Designing an antibody Fv against an archaeal Ssb-like OB fold protein

An arginine in a target loop stands out at this site, contacted by both chains of the starting antibody Fv. The target is an archaeal single-stranded DNA binding protein with an Ssb-like OB fold.

Target sequence: MKASEVKPDMRRIELELTIVEMEEPRPYTRRDGREGRVATATGEDDSGRVKVSLWDADVDRVKVGSRIKITNGYSRMFRGEVHVSSGIYGKLEVLS

Starting design: VH: DVQLQESGPGLVKPSQSLSLTCTVTGYSITSNYLLNWIRQFPGNKLEWMGYIQYNGDTFYNPSLKSRISITRDTSKNQFFLQLNSVTTEDTATYYCAITRSGILYWGQGTLVTVSA VL: DIVLTQSPTIMSVSPGEKVTLTCSASSSLGGDFFYWYQQKPGSSPKVWIYSADNLESGVPARFSGSGSGTSYSLTISSMEAEDAASYFCLQTIQDPFTFGGGTKLELK

In silico complex, binder last:
Amino acid sequence: MKASEVKPDMRRIELELTIVEMEEPRPYTRRDGREGRVATATGEDDSGRVKVSLWDADVDRVKVGSRIKITNGYSRMFRGEVHVSSGIYGKLEVLS
Amino acid sequence: DVQLQESGPGLVKPSQSLSLTCTVTGYSITSNYLLNWIRQFPGNKLEWMGYIQYNGDTFYNPSLKSRISITRDTSKNQFFLQLNSVTTEDTATYYCAITRSGILYWGQGTLVTVSA
Amino acid sequence: DIVLTQSPTIMSVSPGEKVTLTCSASSSLGGDFFYWYQQKPGSSPKVWIYSADNLESGVPARFSGSGSGTSYSLTISSMEAEDAASYFCLQTIQDPFTFGGGTKLELK
Repeated sequence: MKASEVKPDMRRIELELTIVEMEEPRPYTRRDGREGRVATATGEDDSGRVKVSLWDADVDRVKVGSRIKITNGYSRMFRGEVHVSSGIYGKLEVLS
Repeated sequence: DVQLQESGPGLVKPSQSLSLTCTVTGYSITSNYLLNWIRQFPGNKLEWMGYIQYNGDTFYNPSLKSRISITRDTSKNQFFLQLNSVTTEDTATYYCAITRSGILYWGQGTLVTVSA
Repeated sequence: DIVLTQSPTIMSVSPGEKVTLTCSASSSLGGDFFYWYQQKPGSSPKVWIYSADNLESGVPARFSGSGSGTSYSLTISSMEAEDAASYFCLQTIQDPFTFGGGTKLELK
């Protein structure tokens, strides 16, 4: 799948992206009350760009320039933009 | 206003195929939705059967294996269920549903009875 | 497959009493993909609580949802006659989507 093909509410997404932008991480409160971190990144391939939601440990593993692979990801509309995330059951792998 | 309406035979004989149509009005099925089939057995147990994505990719409940097929006709704004080799255990109310932002929006349901 | 377990199957509650319905998952869920559906006889299920703790439009404020991980609850602060229905939990974080077996809530 290519970045330009991602639409909201897709499931079982597989993508390889290079991170070209990354917002500063910010705190959020998890449902169990513990503090976590989230960051919005922009991933790019030869077809275009897509927003990527990075959660918790992934915020530290990923930086601008990172090459990542998402498997079994999902997409959603967030504040007017399509975001891809690996979620609990997907995988985000840093290929370097 | 999105409306989903199931249609098809209400009675099917064992070993035959069950075929249902979901007609969608108010939105295009080529929009960003999952198009689902769900059934409810006597005794109220719900079973999600499968979806077709906007790009035509499908995922089926493993409990149904190769008996199930979900297809669509975008020119008619319809999607379809075929369930092969039915038994009396397939007697249920069948719902079509769309998933929008993770939420299921259900049709009215149609009872299908499998009986000799 | 993620198994959702709702217990008890039937619950009888007097008007005005607090109601707590529970749903347990066999594996950890993200609450964003956990839902409660209300179903009355002769009708299709209707989303009641989405993303674990958000009330659907038109749902009375006496309802609330909570939970994380493998344990989720729907609470009614004060039982009303119109709340008698079957309630189903649903997860959509992993394919196949799975429902709980339901709890039929009856007015005593």

All structures and binding effects described here come from computation, not measurement. Numbering is sequential along each chain rather than following an antibody scheme. Each step changes the incumbent, the best design so far.

Step 1. Would swapping the incumbent for the light-chain F97→H variant improve binding? Result: No, a predicted setback. In CDR-L3, F97 rests against target R11, which histidine only grazes. Although light-chain I93 gains a backbone hydrogen bond to that arginine, the larger, less polar phenyl ring seems the better support.

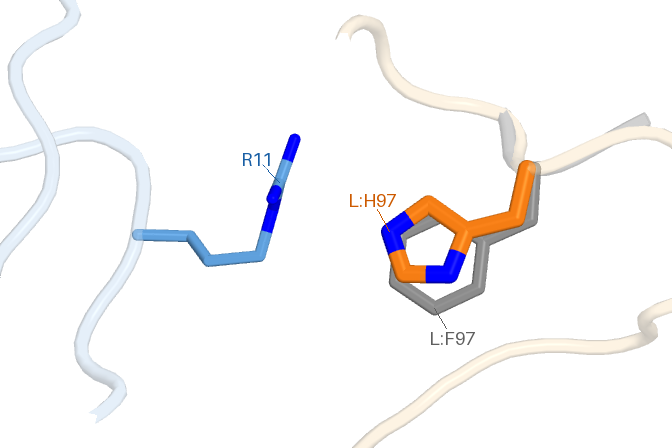
Light-chain F97→H beside target R11, with the old side chain gray, the new one orange and the target blue. Throughout, dashed lines are the polar contacts of just the one model drawn; the description keeps to bonds found in a majority of the models.

Step 2. Is heavy-chain Q53→L an upgrade or a downgrade? Result: A large predicted downgrade. Q53 in CDR-H2 hydrogen-bonds to the backbone of target R11, and the variant cannot be placed reliably on the target. Leucine's side chain cannot make that bond, which probably explains the loss.

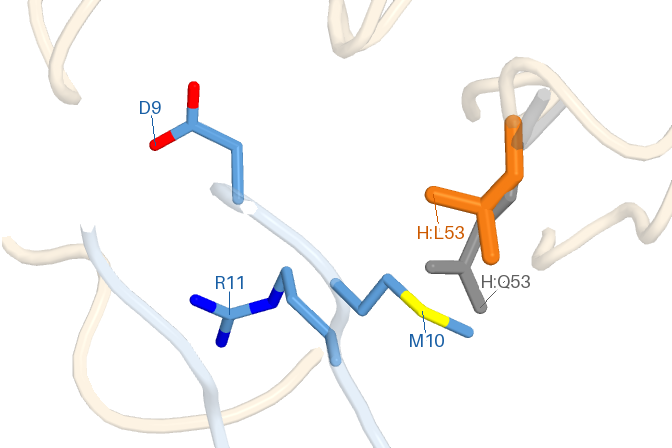
Heavy-chain Q53→L laid onto the earlier design's pose, with target D9, M10 and R11.

Step 3. Should I expect heavy-chain L34→E to boost binding? Result: No, expect a steep decline. L34 in CDR-H1 lies against target R11, while the glutamate variant has no dependable binding arrangement. An acid might seem a natural partner for arginine, but this spot appears to need nonpolar packing.

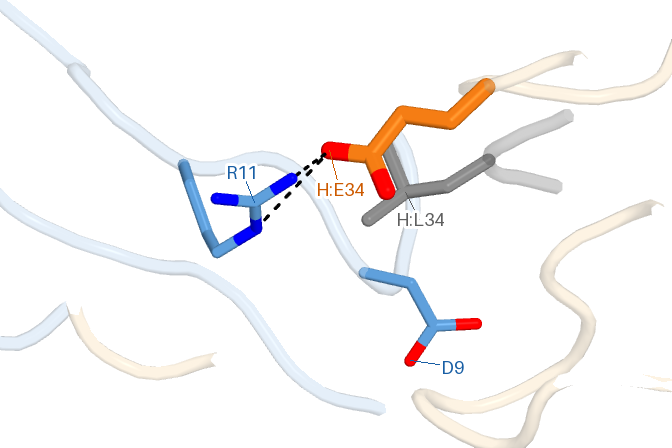
Heavy-chain L34→E with target D9 and R11.

Step 4. Is binding worse or better with light-chain I93→R? Result: Predicted to be far worse. I93 in CDR-L3 nestles against target I88 and Y89, and with arginine the complex becomes uncertain. A long, charged side chain probably suits this hydrophobic patch poorly.

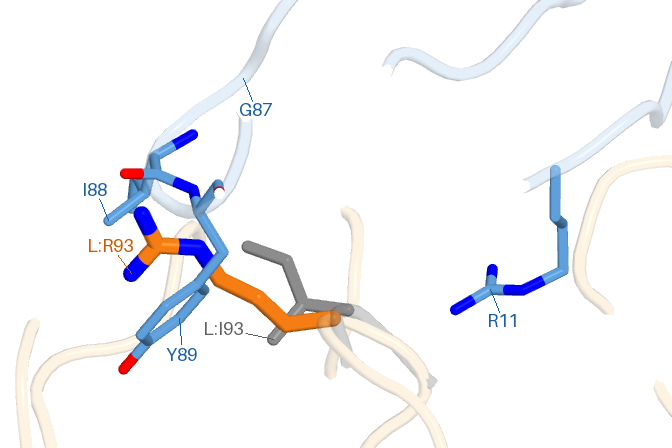
Light-chain I93→R laid onto the earlier design's pose, with target R11, I88 and Y89.

Step 5. Would trading the incumbent for the light-chain S51→R variant improve binding? Result: No, it is modelled as a lateral change. Both residues hydrogen-bond to target R31 through the CDR-L2 backbone, so the side chain seems to matter little. Serine stays.

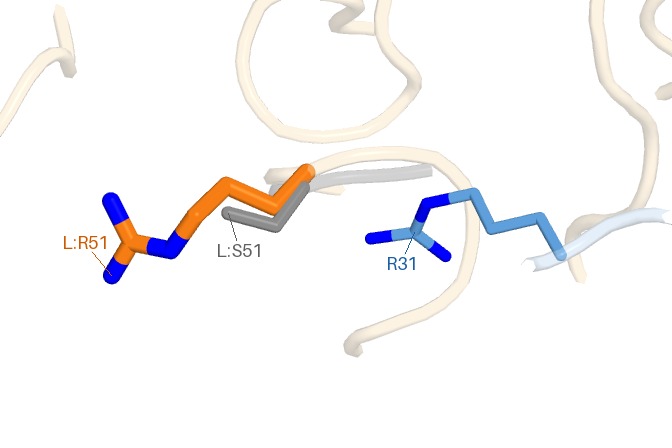
Light-chain S51→R with target R31.

Step 6. For binding, is heavy-chain N55→D an upgrade or a downgrade? Result: A computed downgrade. N55 in CDR-H2 brushes target M10, and aspartate brushes both M1 and M10. Elsewhere, light-chain D95 loses its salt bridge with target R12, which may account for the decline.

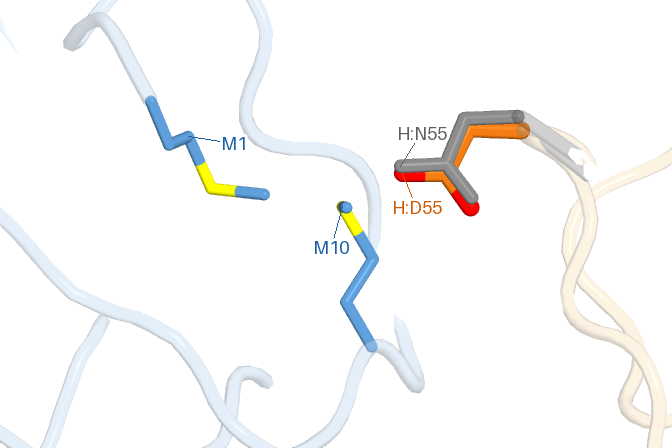
Heavy-chain N55→D with target M1 and M10.

Step 7. Should I expect light-chain S27→Y to strengthen binding? Result: No, expect a large drop. At this CDR-L1 position, serine and tyrosine alike only skim target Y89. The ring adds no packing, but the contacts do not explain so large a loss.

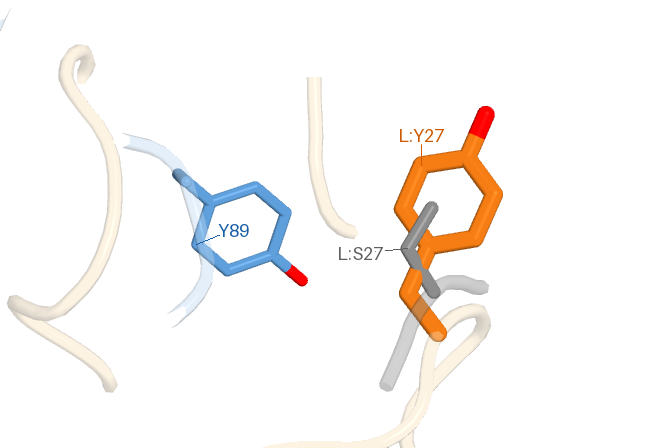
Light-chain S27→Y with target Y89.

Step 8. Is binding worse or better with light-chain S51→G? Result: Neither; it is predicted to be about unchanged. The backbone hydrogen bond to target R31 survives without a side chain, as it does with arginine. This again suggests that the main chain does the work. The starting design remains the incumbent.

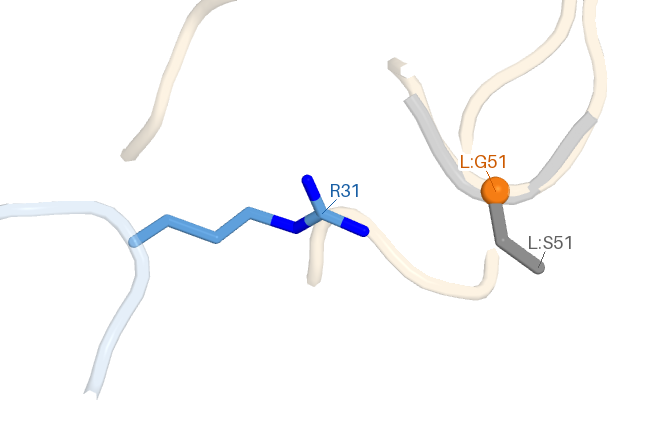
Light-chain S51→G with target R31.

Step 9. Would swapping the incumbent for the heavy-chain Y33→G variant improve binding? Result: Yes, a predicted improvement. Y33 in CDR-H1 has no steady contact with the target, whereas glycine lightly touches target P8 and D9. Heavy-chain Q53 also gains packing against target R11. Removing the ring may let neighbouring residues settle closer. The change is carried forward.

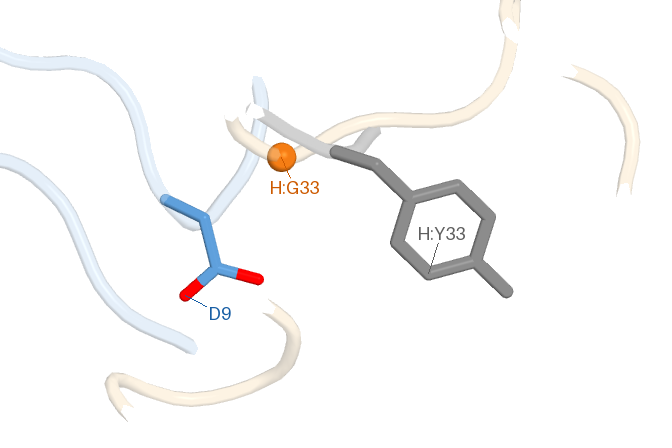
Heavy-chain Y33→G with target D9.

Step 10. Is light-chain T92→S an upgrade or a downgrade? Result: Neither; a computed sideways move. This CDR-L3 position keeps its backbone hydrogen bond to target R11, so threonine's extra methyl group appears dispensable. The incumbent stands.

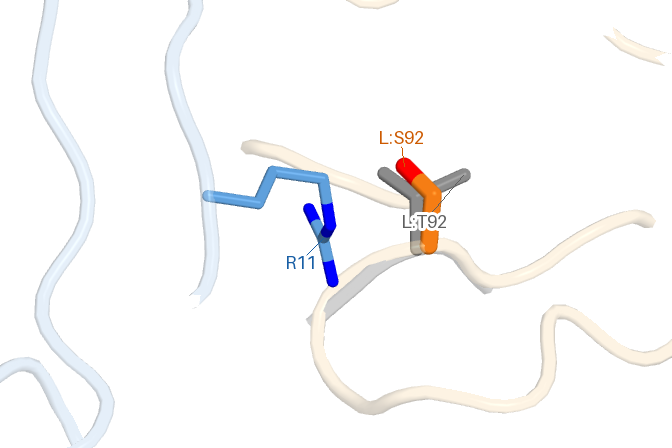
Light-chain T92→S with target R11.

Step 11. Should I expect light-chain G31→N to boost binding? Result: No, expect a decline. Glycine in CDR-L1 hardly reaches target R31. Asparagine presses against it, but light-chain S51 loses its backbone hydrogen bond to the same arginine. The added packing seems a poor trade for that bond.

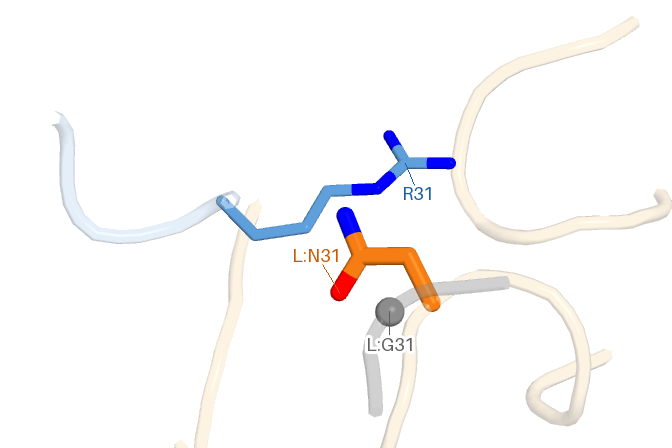
Light-chain G31→N with target R31.

Step 12. Is binding worse or better with light-chain G31→R? Result: Much worse, by prediction. Arginine also turns a faint touch into packing against target R31, which loses both its bond to light-chain S51 and its salt bridge with light-chain D32. Heavy-chain Y54 loses its hydrogen bond to the backbone of target E5 too. Both replacements for glycine probably crowd target R31, and a like charge may add repulsion.

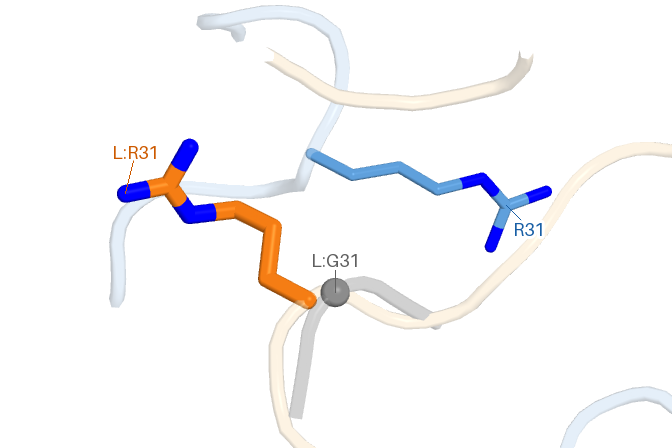
Light-chain G31→R with target R31.

Step 13. Would replacing the incumbent with the light-chain G30→D variant improve binding? Result: Yes, a modelled improvement. Glycine in CDR-L1 grazes target I88, and aspartate grazes Y74 as well. Negative charge may complement this arginine-rich site, but no new salt bridge appears and the contacts leave the gain unexplained. The change joins heavy-chain Y33→G in the incumbent.

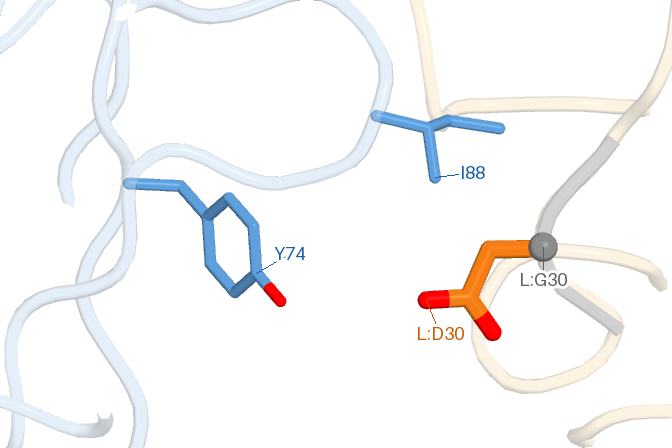
Light-chain G30→D with target Y74 and I88.

Step 14. For binding, is heavy-chain S101→N an upgrade or a downgrade? Result: Neither; the prediction is a sideways move. The CDR-H3 backbone keeps its hydrogen bond to target D9, and heavy-chain G102 adds another through its own backbone. The extra bond brings no evident benefit, and serine stays.

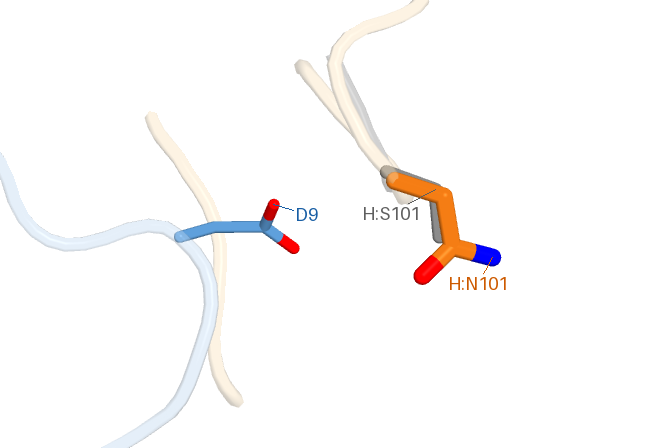
Heavy-chain S101→N with target D9.

Step 15. Should I expect light-chain Q94→N to boost binding? Result: No, expect essentially no change. Both amides lean on target Y89 from CDR-L3, so the shorter one apparently reaches well enough. Glutamine is retained.

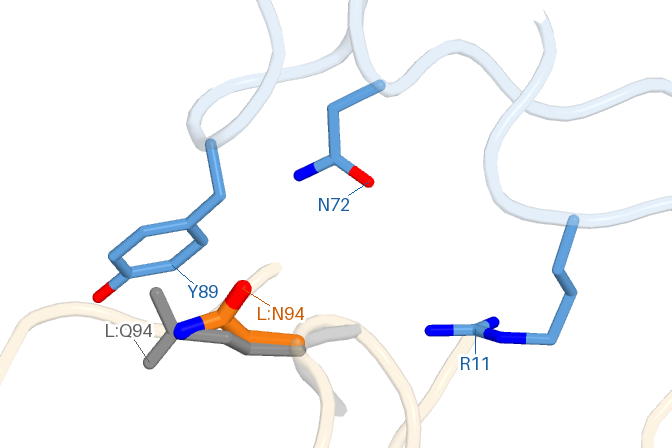
Light-chain Q94→N with target R11, N72 and Y89.

Step 16. Is binding worse or better with heavy-chain N32→W? Result: Neither; computed binding is about the same. In the incumbent, N32 of CDR-H1 sits against target P8 and hydrogen-bonds to target D9. Tryptophan keeps both contacts and adds packing against the aspartate. There seems to be room for bulk but no reward, so asparagine stays.

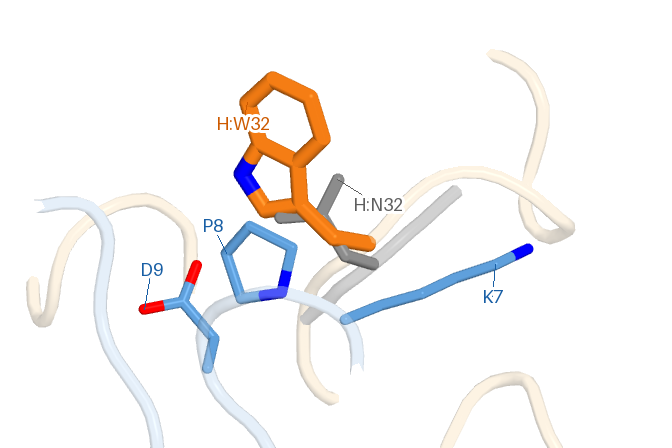
Heavy-chain N32→W with target K7, P8 and D9.

Step 17. Would swapping the present incumbent for its light-chain T92→S variant improve binding? Result: No, again a predicted lateral change. With light-chain D30 now present, either residue still makes the backbone hydrogen bond to target R11. Threonine remains.

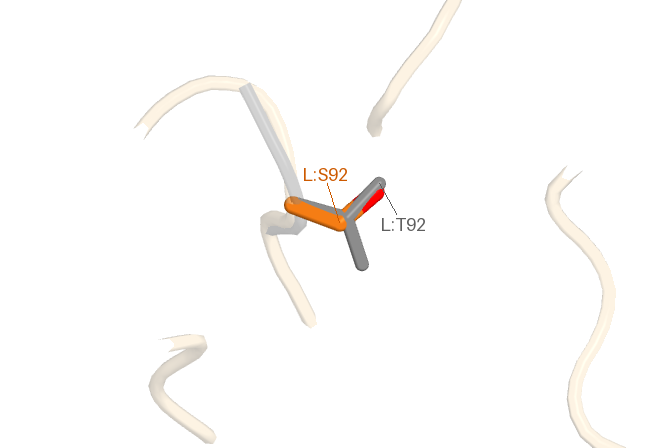
Light-chain T92→S, with no target residue close enough to be drawn.

Step 18. Is heavy-chain N55→W an upgrade or a downgrade? Result: A predicted downgrade. Tryptophan turns glancing contacts with target M1 and M10 into packing. Meanwhile, heavy-chain N32 gains contact with target K7 but loses its hydrogen bond to target D9. As with aspartate, replacing this asparagine seems to cost a polar contact elsewhere.

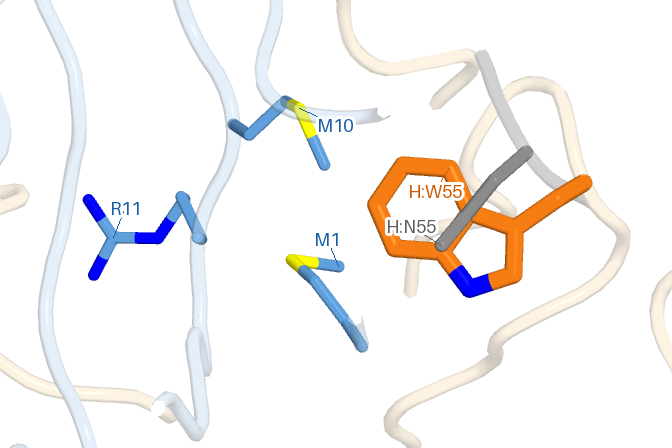
Heavy-chain N55→W with target M1, M10 and R11.

The best design overall carries heavy-chain Y33→G / light-chain G30→D. It is predicted to bind far better than the start, with a confidently modelled interface.

Final design: VH: DVQLQESGPGLVKPSQSLSLTCTVTGYSITSNGLLNWIRQFPGNKLEWMGYIQYNGDTFYNPSLKSRISITRDTSKNQFFLQLNSVTTEDTATYYCAITRSGILYWGQGTLVTVSA VL: DIVLTQSPTIMSVSPGEKVTLTCSASSSLDGDFFYWYQQKPGSSPKVWIYSADNLESGVPARFSGSGSGTSYSLTISSMEAEDAASYFCLQTIQDPFTFGGGTKLELK

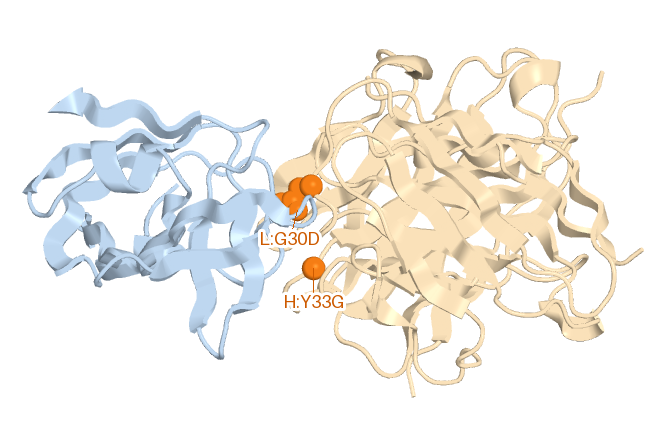
The whole final complex, with the target pale blue, the binder pale orange and the changes heavy-chain Y33→G / light-chain G30→D as orange spheres.

What does this target want from a binder? The predictions favor surrounding target R11 with hydrophobic and aromatic side chains at heavy-chain L34 and Y51 and light-chain F97. The amide of heavy-chain Q53 holds that arginine's backbone, while light-chain D95 forms salt bridges with target R11 and R12. Acids also meet the other arginines: light-chain D32 and D53 pair with target R31, and the former with target R76 too. Nonpolar light-chain I93 covers target I88 and Y89.

Beside these contacts, the predictions favor glycine at heavy-chain 33 and light-chain 31, aspartate at light-chain 30 and asparagine at heavy-chain 55. Positions that bond through their backbone (light-chain 51 and 92, heavy-chain 101) tolerate the replacements tried, as do light-chain 94 and heavy-chain 32. The predictions argue against glutamate at heavy-chain 34, leucine at heavy-chain 53, arginine at light-chain 93, histidine at light-chain 97, bulk at light-chain 27 or 31, and extra packing that costs an existing hydrogen bond or salt bridge.